Designing a minibinder against a MazF family protein

The binder covers a mixed surface on a MazF family transcriptional regulator from Pseudomonadota. Strands carrying leucine, phenylalanine and alanine form a nonpolar middle, flanked by a helix rich in glutamate and isoleucine and by a patch of tyrosine, histidine and charged residues.

Target sequence: MERLIRGGIHLARLDPAKGAEIGKLRPVALLSAPEILEIDSPLLFVCPLSSRSEPRYASLHVPLSPRDDLKAESFALVEHCRAISRTRLCGPPIARLTESEIEVVLHRLMRLVGL

The 74-residue binder meets this surface with two helices.

Starting sequence: NEEGLSEYDREFLREAREQKKENREIEKLIRRMVREYAANPESTPRQKRAARLVLEEVLALKRVAAVMRRIKLS

The predicted pose of the binder on its target:
């Protein structure tokens, strides 16, 4: 069983292709509570990453410097957070968020929903 | 009304509609998992809490989607 940790960045298939097309791989950061990762939950809470930040929503995008196999500046798109099946993760982590970055992402998510 | 939205916003709304289709299957999985942990006498309090946290995370994400839809369409 592969060990998943909060803040791990993995490639994932976010949009299942219909018909003959292959789904695209996009990097996502794991945000599931550690207890969830311990029980091998079939569902994971993730934040997708993008190389671009949309100006209208820049306050919801957390900049990430290049690190490990995340080769270019990226942005955690807080408003795109979603639940995905664990089976959508492809391969081992390619990088990690710092603890500070995890806290910023979660804080902005809480602000967005009015907490 | 998606008229006048940027491509970024249209893509977000398209993804949200696709996520909504998957949410039915996701909710079935969550309910099954919560029942299984609750019924298993070997489940620890931490494991039972973790199963409930999955549900709480999904509810929070549904609120995010709802908030963003209102922002984009208002």
């Amino acid at each position: 069983m592969e060990r998943l940790i909060r803040g791990g960045i993995h490639l994932a298939r976010l949009d299942p292709a219909k018909g003959a097309e292959i789904g695209k791989l996009r990097p996502v950061a794991l945000l599931s509570a550690p207890e969830i990762l311990e029980i091998d939950s079939p569902l994971l809470f993730v934040c997708p990453l993008s190389s671009r930040s949309e100006p209208r929503y820049a306050s919801l995008h957390v900049p990430l410097s290049p690190r490990d196999d995340l080769k270019a500046e990226s942005f955690a798109l807080v408003e795109h957070c979603r639940a995905i099946s664990r089976t959508r993760l492809c391969g081992p982590p390619i990088a990690r968020l710092t603890e500070s970055e995890i806290e910023v992402v979660l804080h902005r998510l809480m602000r967005l929903v009015g907490l | 009304n998606e008229e006048g939205l940027s491509e970024y916003d249209r893509e977000f709304l398209r993804e949200a509609r696709e996520q909504k289709k998957e949410n039915r299957e996701i909710e079935k999985l969550i309910r099954r998992m919560v029942r299984e942990y609750a019924a298993n006498p070997e489940s620890t309090p931490r494991q039972k809490r973790a199963a409930r946290l999955v549900l709480e995370e999904v509810l929070a994400l549904k609120r995010v989607a709802a908030v963003m839809r209102r922002i984009k369409l208002s």

All structures and outcomes here are computed, and none of these binders has been made or tested. Each candidate mutates the incumbent, the best design so far, and replaces it only if predicted binding is stronger.

1. Problem: What does F12M do in the binder's first helix? Solution: Predicted binding is far weaker. Like phenylalanine, methionine lies against target Glu79 and His80, and it also reaches Tyr57. However, binder Arg49, Met68 and Lys72 lose contacts, so the cost may arise away from the mutation.

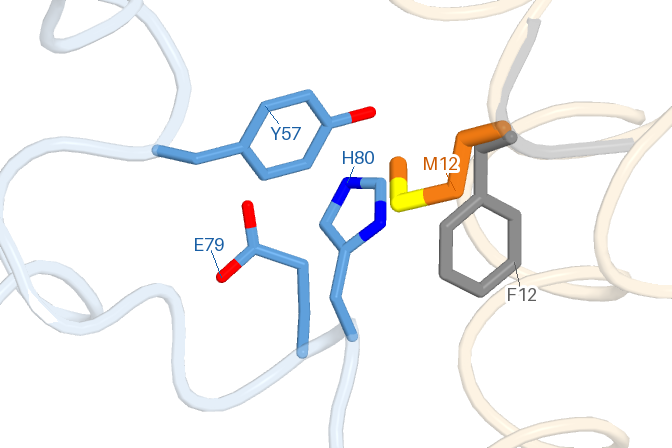
F12M beside target Tyr57, Glu79 and His80, with the old side chain gray, the new one orange and target residues blue. These views use one predicted model apiece and draw its polar contacts as dashes; the text counts only contacts that most of the models share.

2. Problem: How does I26F, further along that helix, fare? Solution: It gives a better predicted binder and is carried forward. Isoleucine meets only target Leu43, whereas the ring also covers Ala83 and Ile84, and binder Leu29 gains contact with target Pro42. Fuller coverage of the nonpolar strands probably explains the gain.

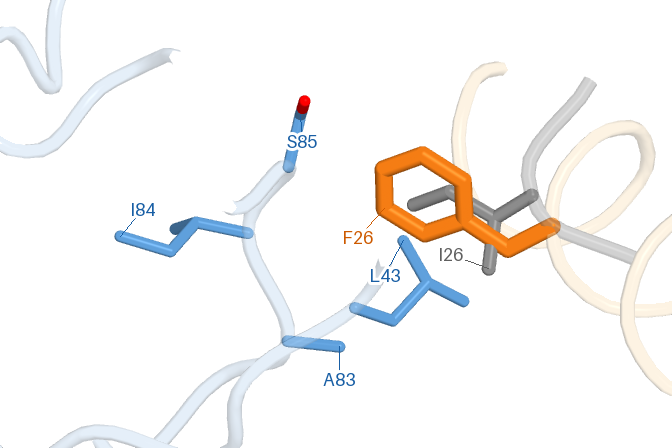
I26F with target Leu43, Ala83, Ile84 and Ser85.

3. Problem: What follows from V67W in the second helix? Solution: The candidate is a much poorer predicted binder. Tryptophan keeps valine's partner, target Leu112, without finding another, while binder Gln19, Arg63 and Met68 lose contacts. The large ring may disturb the surrounding fit.

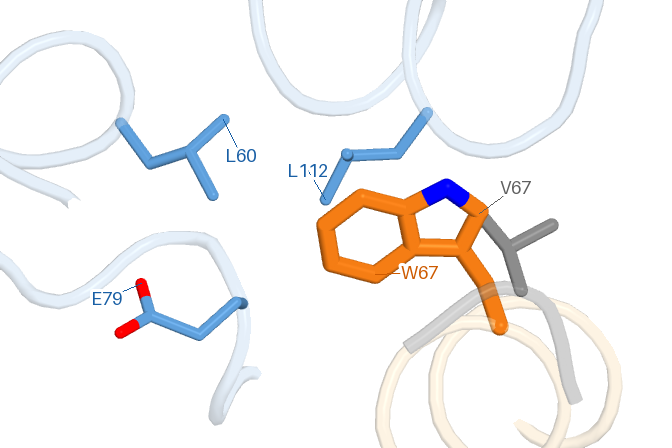
V67W near target Leu60, Glu79 and Leu112.

4. Problem: And V64S, one turn earlier? Solution: Predicted binding becomes far weaker. Valine rests against target Glu79 and Val113, but serine only grazes these and target Leu109 and Leu112. A small polar side chain seems ill suited to this largely hydrophobic patch.

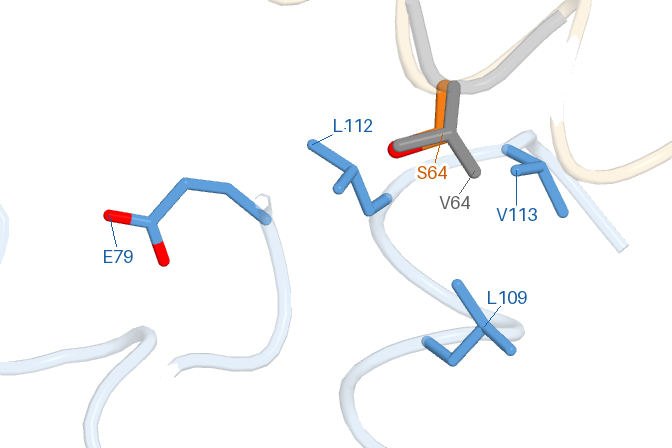
V64S among target Glu79, Leu109, Leu112 and Val113.

5. Problem: What does K72W do near the binder's end? Solution: It makes a far poorer predicted binder. The hydrogen bond to target Tyr57 survives, but the packing against it goes. Binder Met33, Glu57 and Met68 also lose contacts, although Val64 gains target Leu112. Tryptophan's bulk may shift how the binder sits.

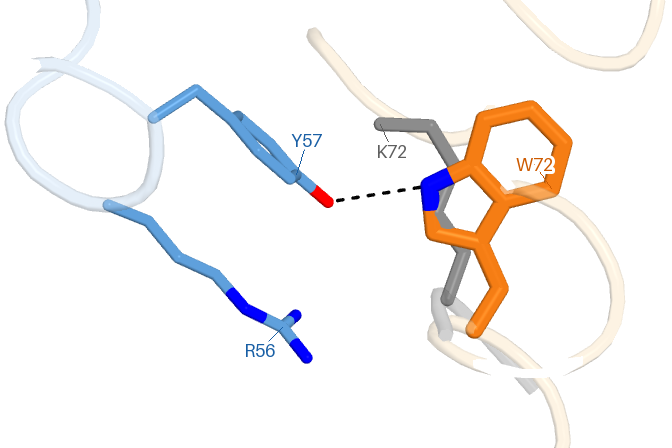
K72W beside target Arg56 and Tyr57.

6. Problem: How does I30A in the first helix compare? Solution: Predicted binding is far stronger, and this becomes the incumbent. Isoleucine touches target Leu43, while alanine has no lasting target contact. Binder Leu29 now reaches that leucine and binder Leu53 meets target Glu35, though binder Gln19 and Lys72 lose contacts. Removing bulk may let neighboring side chains settle closer.

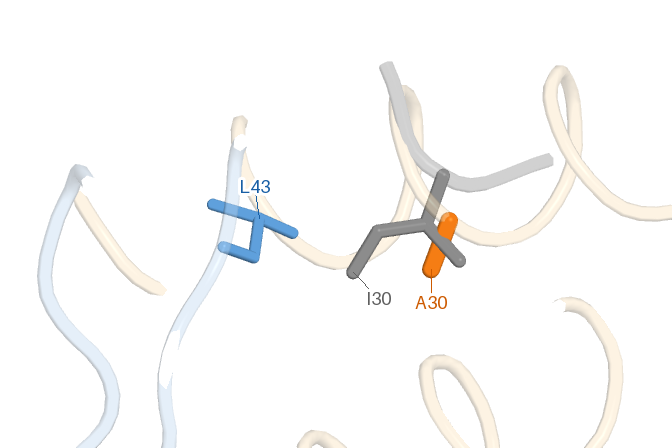
I30A beside target Leu43.

7. Problem: What comes of A51L in the second helix? Solution: The result is a much poorer predicted binder. Leucine presses against target Ile39, which alanine only brushes, but binder Tyr37 loses its own contact with that residue. Binder Leu29 and Val67 lose packing too, suggesting that the added bulk displaces useful contacts.

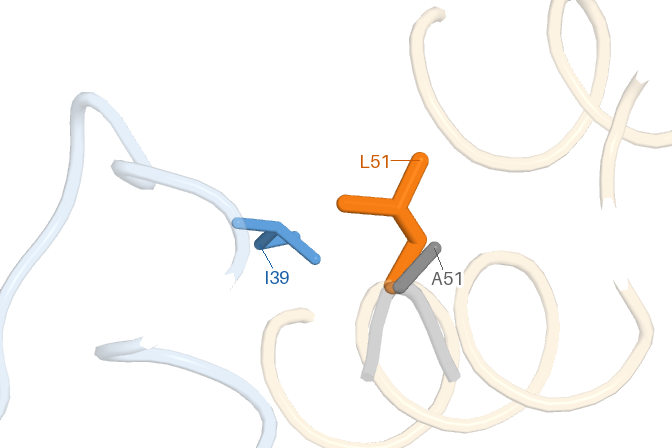
A51L beside target Ile39.

8. Problem: What does E18F+F26V do to the first helix's interface? Solution: Predicted binding is weaker. Binder Glu18 skims target Lys18, and its replacement lies against target Pro16. Valine at position 26 keeps target Leu43 but gives up Ala83 and Ile84. That loss is a plausible cause, given candidate 2, although the mutations are not separated here.

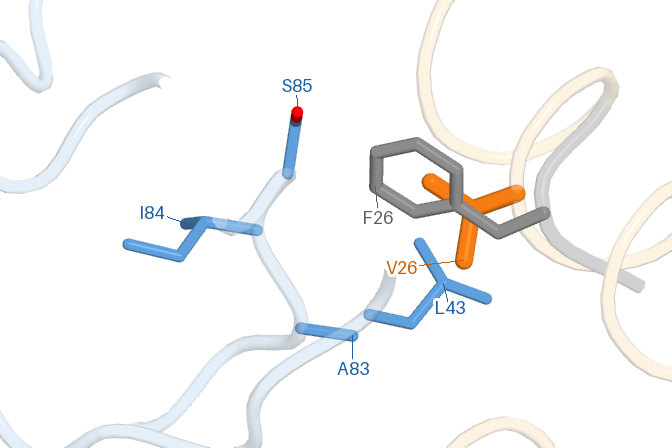
F26V with target Leu43, Ala83, Ile84 and Ser85.

9. Problem: How does F12D+R63I, with a mutation in each helix, fare? Solution: Predicted binding is about the same, so neither is kept. Aspartate gives up target Glu79 but hydrogen bonds to His80. Isoleucine still touches target Val113, without arginine's bond to its backbone, and binder Ile71 gains a backbone hydrogen bond to target Arg56. Gains and losses may cancel.

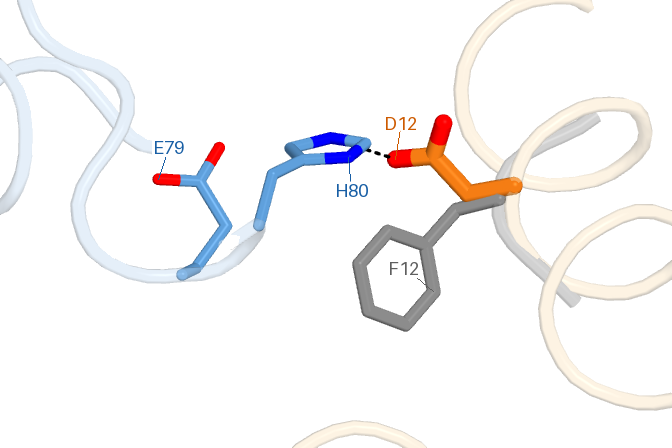
F12D beside target Glu79 and His80.

10. Problem: What is the effect of L53K in the second helix? Solution: The candidate is neither a better nor a poorer predicted binder. Lysine keeps target Ile36 and replaces packing against Glu35 with a salt bridge. Binder Val58 and Lys72 gain packing, but Glu57 and Arg63 lose hydrogen bonds to the target backbone, perhaps offsetting the charge pair.

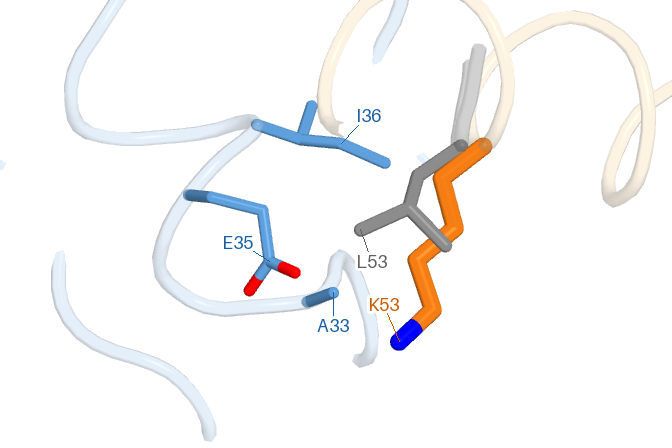
L53K with target Ala33, Glu35 and Ile36.

11. Problem: What happens with V64M? Solution: Predicted binding hardly changes. Methionine trades target Val113 for Glu79, Cys81, Leu109 and Leu112, while binder Val67 loses contact with target Leu112. Set beside the serine result, this suggests that nonpolar character matters here more than reach.

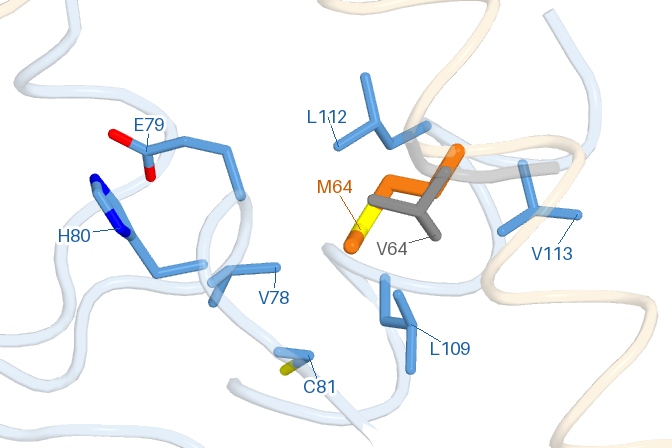
V64M among target Glu79, Cys81, Leu109, Leu112 and Val113.

12. Problem: Where does E22W, in the first helix, leave the design? Solution: Predicted binding stays level. The salt bridge to target Arg88 gives way to ring packing against Pro16, and binder Gln19 bonds to the backbone of target Ala83. The exchange appears roughly even.

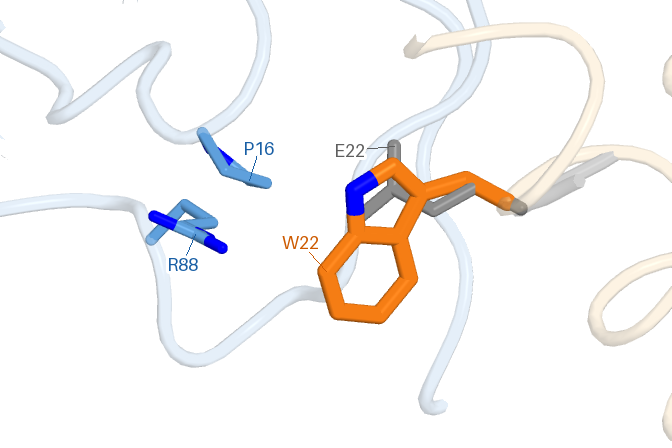
E22W with target Pro16 and Arg88.

13. Problem: What does F12Y+L61A do across the two helices? Solution: It yields a better predicted binder, and both mutations are carried forward. Tyrosine keeps the ring's contacts with target Glu79 and His80 and adds a hydrogen bond to the Glu79 backbone. Alanine retains target Phe45 and Arg82 but releases Cys81 and Ala83, while binder Glu57 gains a hydrogen bond to target Ser32. The new hydroxyl, the reduced bulk or both could be responsible.

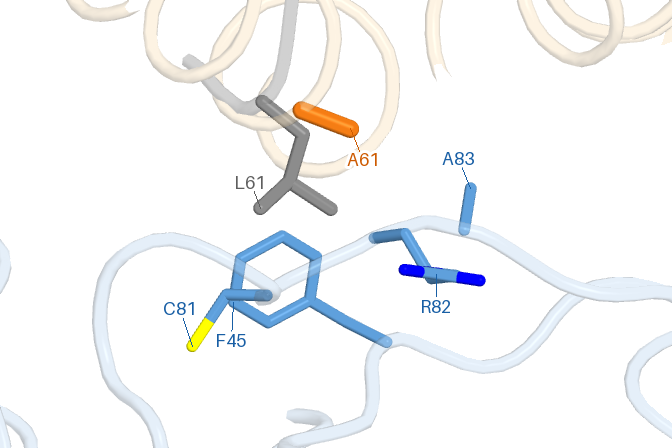
L61A with target Phe45, Cys81, Arg82 and Ala83.

14. Problem: How does R46L+L53Y in the second helix compare? Solution: Predicted binding is essentially unchanged. Leucine replaces salt bridges to target Glu35 and Glu38 with packing against both and Ile39, and tyrosine adds target Ala33 to Glu35 and Ile36. Binder Tyr37, Gln47 and Arg49 lose contacts, so the new packing may merely compensate.

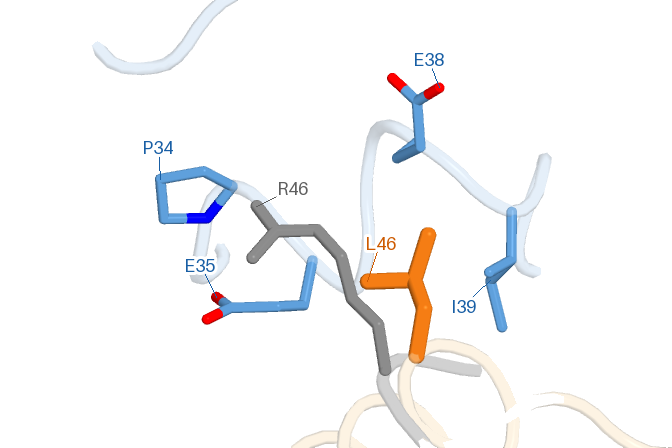
R46L near target Pro34, Glu35, Glu38 and Ile39.

15. Problem: What follows from E18D+R49G? Solution: This is a comparable predicted binder. Glutamate now lies against target Pro16 and Ala17, whereas the shorter aspartate scarcely reaches Pro16. Glycine removes a salt bridge to target Glu35, which may be dispensable because binder Arg46 also pairs with that residue.

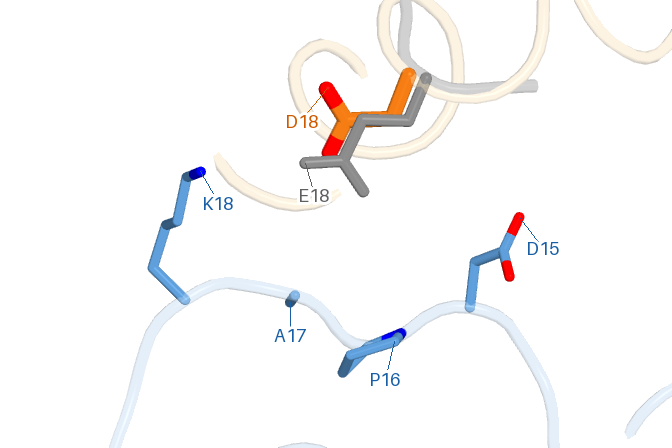
E18D beside target Asp15, Pro16, Ala17 and Lys18.

16. Problem: How does K72I fare? Solution: Predicted binding holds about steady. Isoleucine cannot make lysine's hydrogen bond to target Tyr57 and only brushes it, and binder Met68 loses target Leu60. The bond seems optional, which points to size or shape as tryptophan's difficulty here.

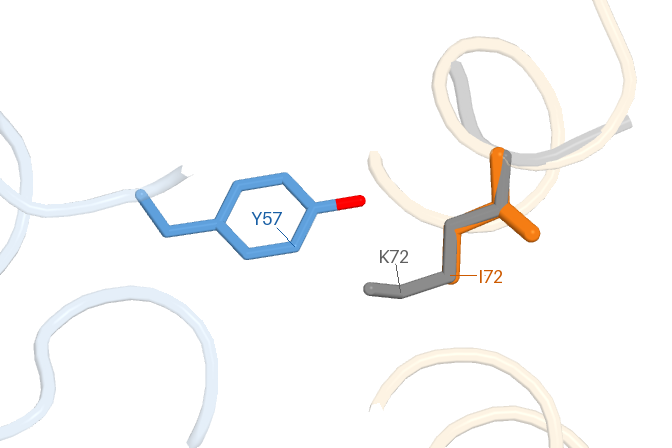
K72I beside target Tyr57.

17. Problem: What does E18I do? Solution: It leaves predicted binding much as it is. Isoleucine keeps target Pro16 and loses Ala17, so a branched nonpolar side chain apparently offers no advantage beside this loop.

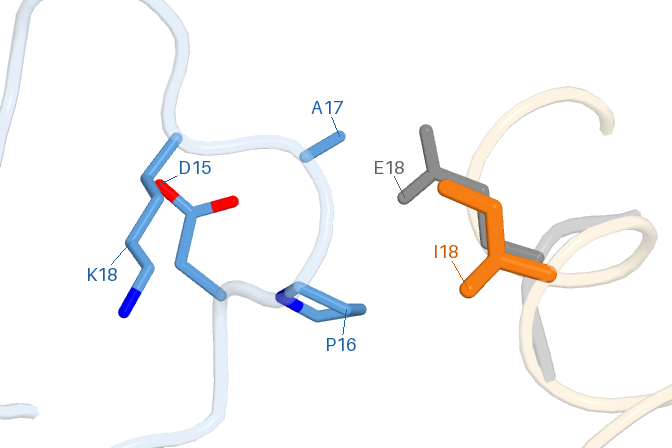
E18I near target Asp15, Pro16, Ala17 and Lys18.

18. Problem: What about E18Y? Solution: The candidate roughly matches the incumbent as a predicted binder. Tyrosine also keeps target Pro16 without Ala17, and binder Met68 loses target Leu60. Position 18 appears to accept quite different side chains.

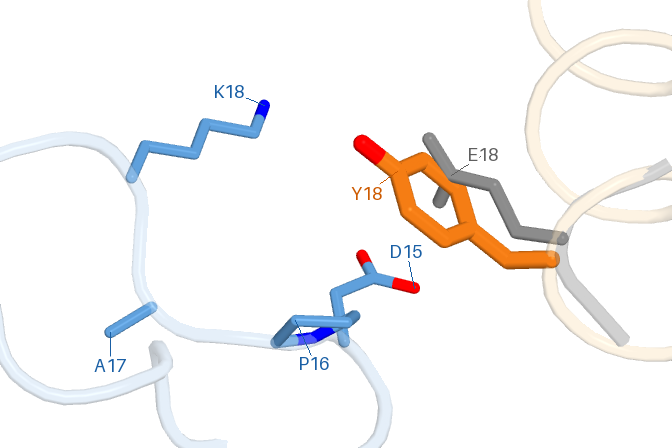
E18Y with target Asp15, Pro16, Ala17 and Lys18.

The best design overall is candidate 13, which carries F12Y+I26F+I30A+L61A. It is a far better predicted binder than the start, and its interface is modelled with confidence.

Final sequence: NEEGLSEYDREYLREAREQKKENREFEKLARRMVREYAANPESTPRQKRAARLVLEEVLAAKRVAAVMRRIKLS

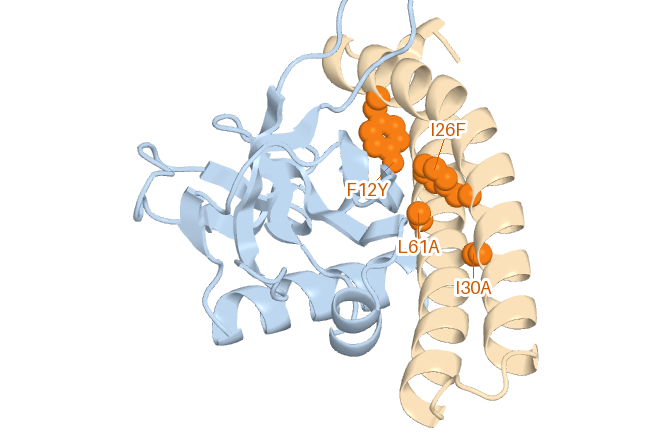
The final complex, with the target pale blue, the binder pale orange and the side chains of F12Y+I26F+I30A+L61A as orange spheres.

Over the target's nonpolar strands, the predictions favor phenylalanine at binder position 26, spanning target Leu43, Ala83 and Ile84, with a small alanine at position 30. They favor binder Tyr12 and Ala61 as a pair, the first against target Glu79 and His80 and the second against Phe45 and Arg82. Binder position 64 does best with a nonpolar side chain, valine or methionine.

Binder Tyr8, Asp9, Glu15, Glu57 and Met68 also carry the modelled interface, though no candidate varies them. Position 18 appears permissive, and the changes tried at 22, 46, 49 and 53, some in pairs, make little predicted difference.

The predictions argue against methionine at binder position 12, serine at 64, leucine at 51 and tryptophan at 67 or 72. On this surface they favor added bulk where it reaches more of the target while leaving the binder's other contacts in place.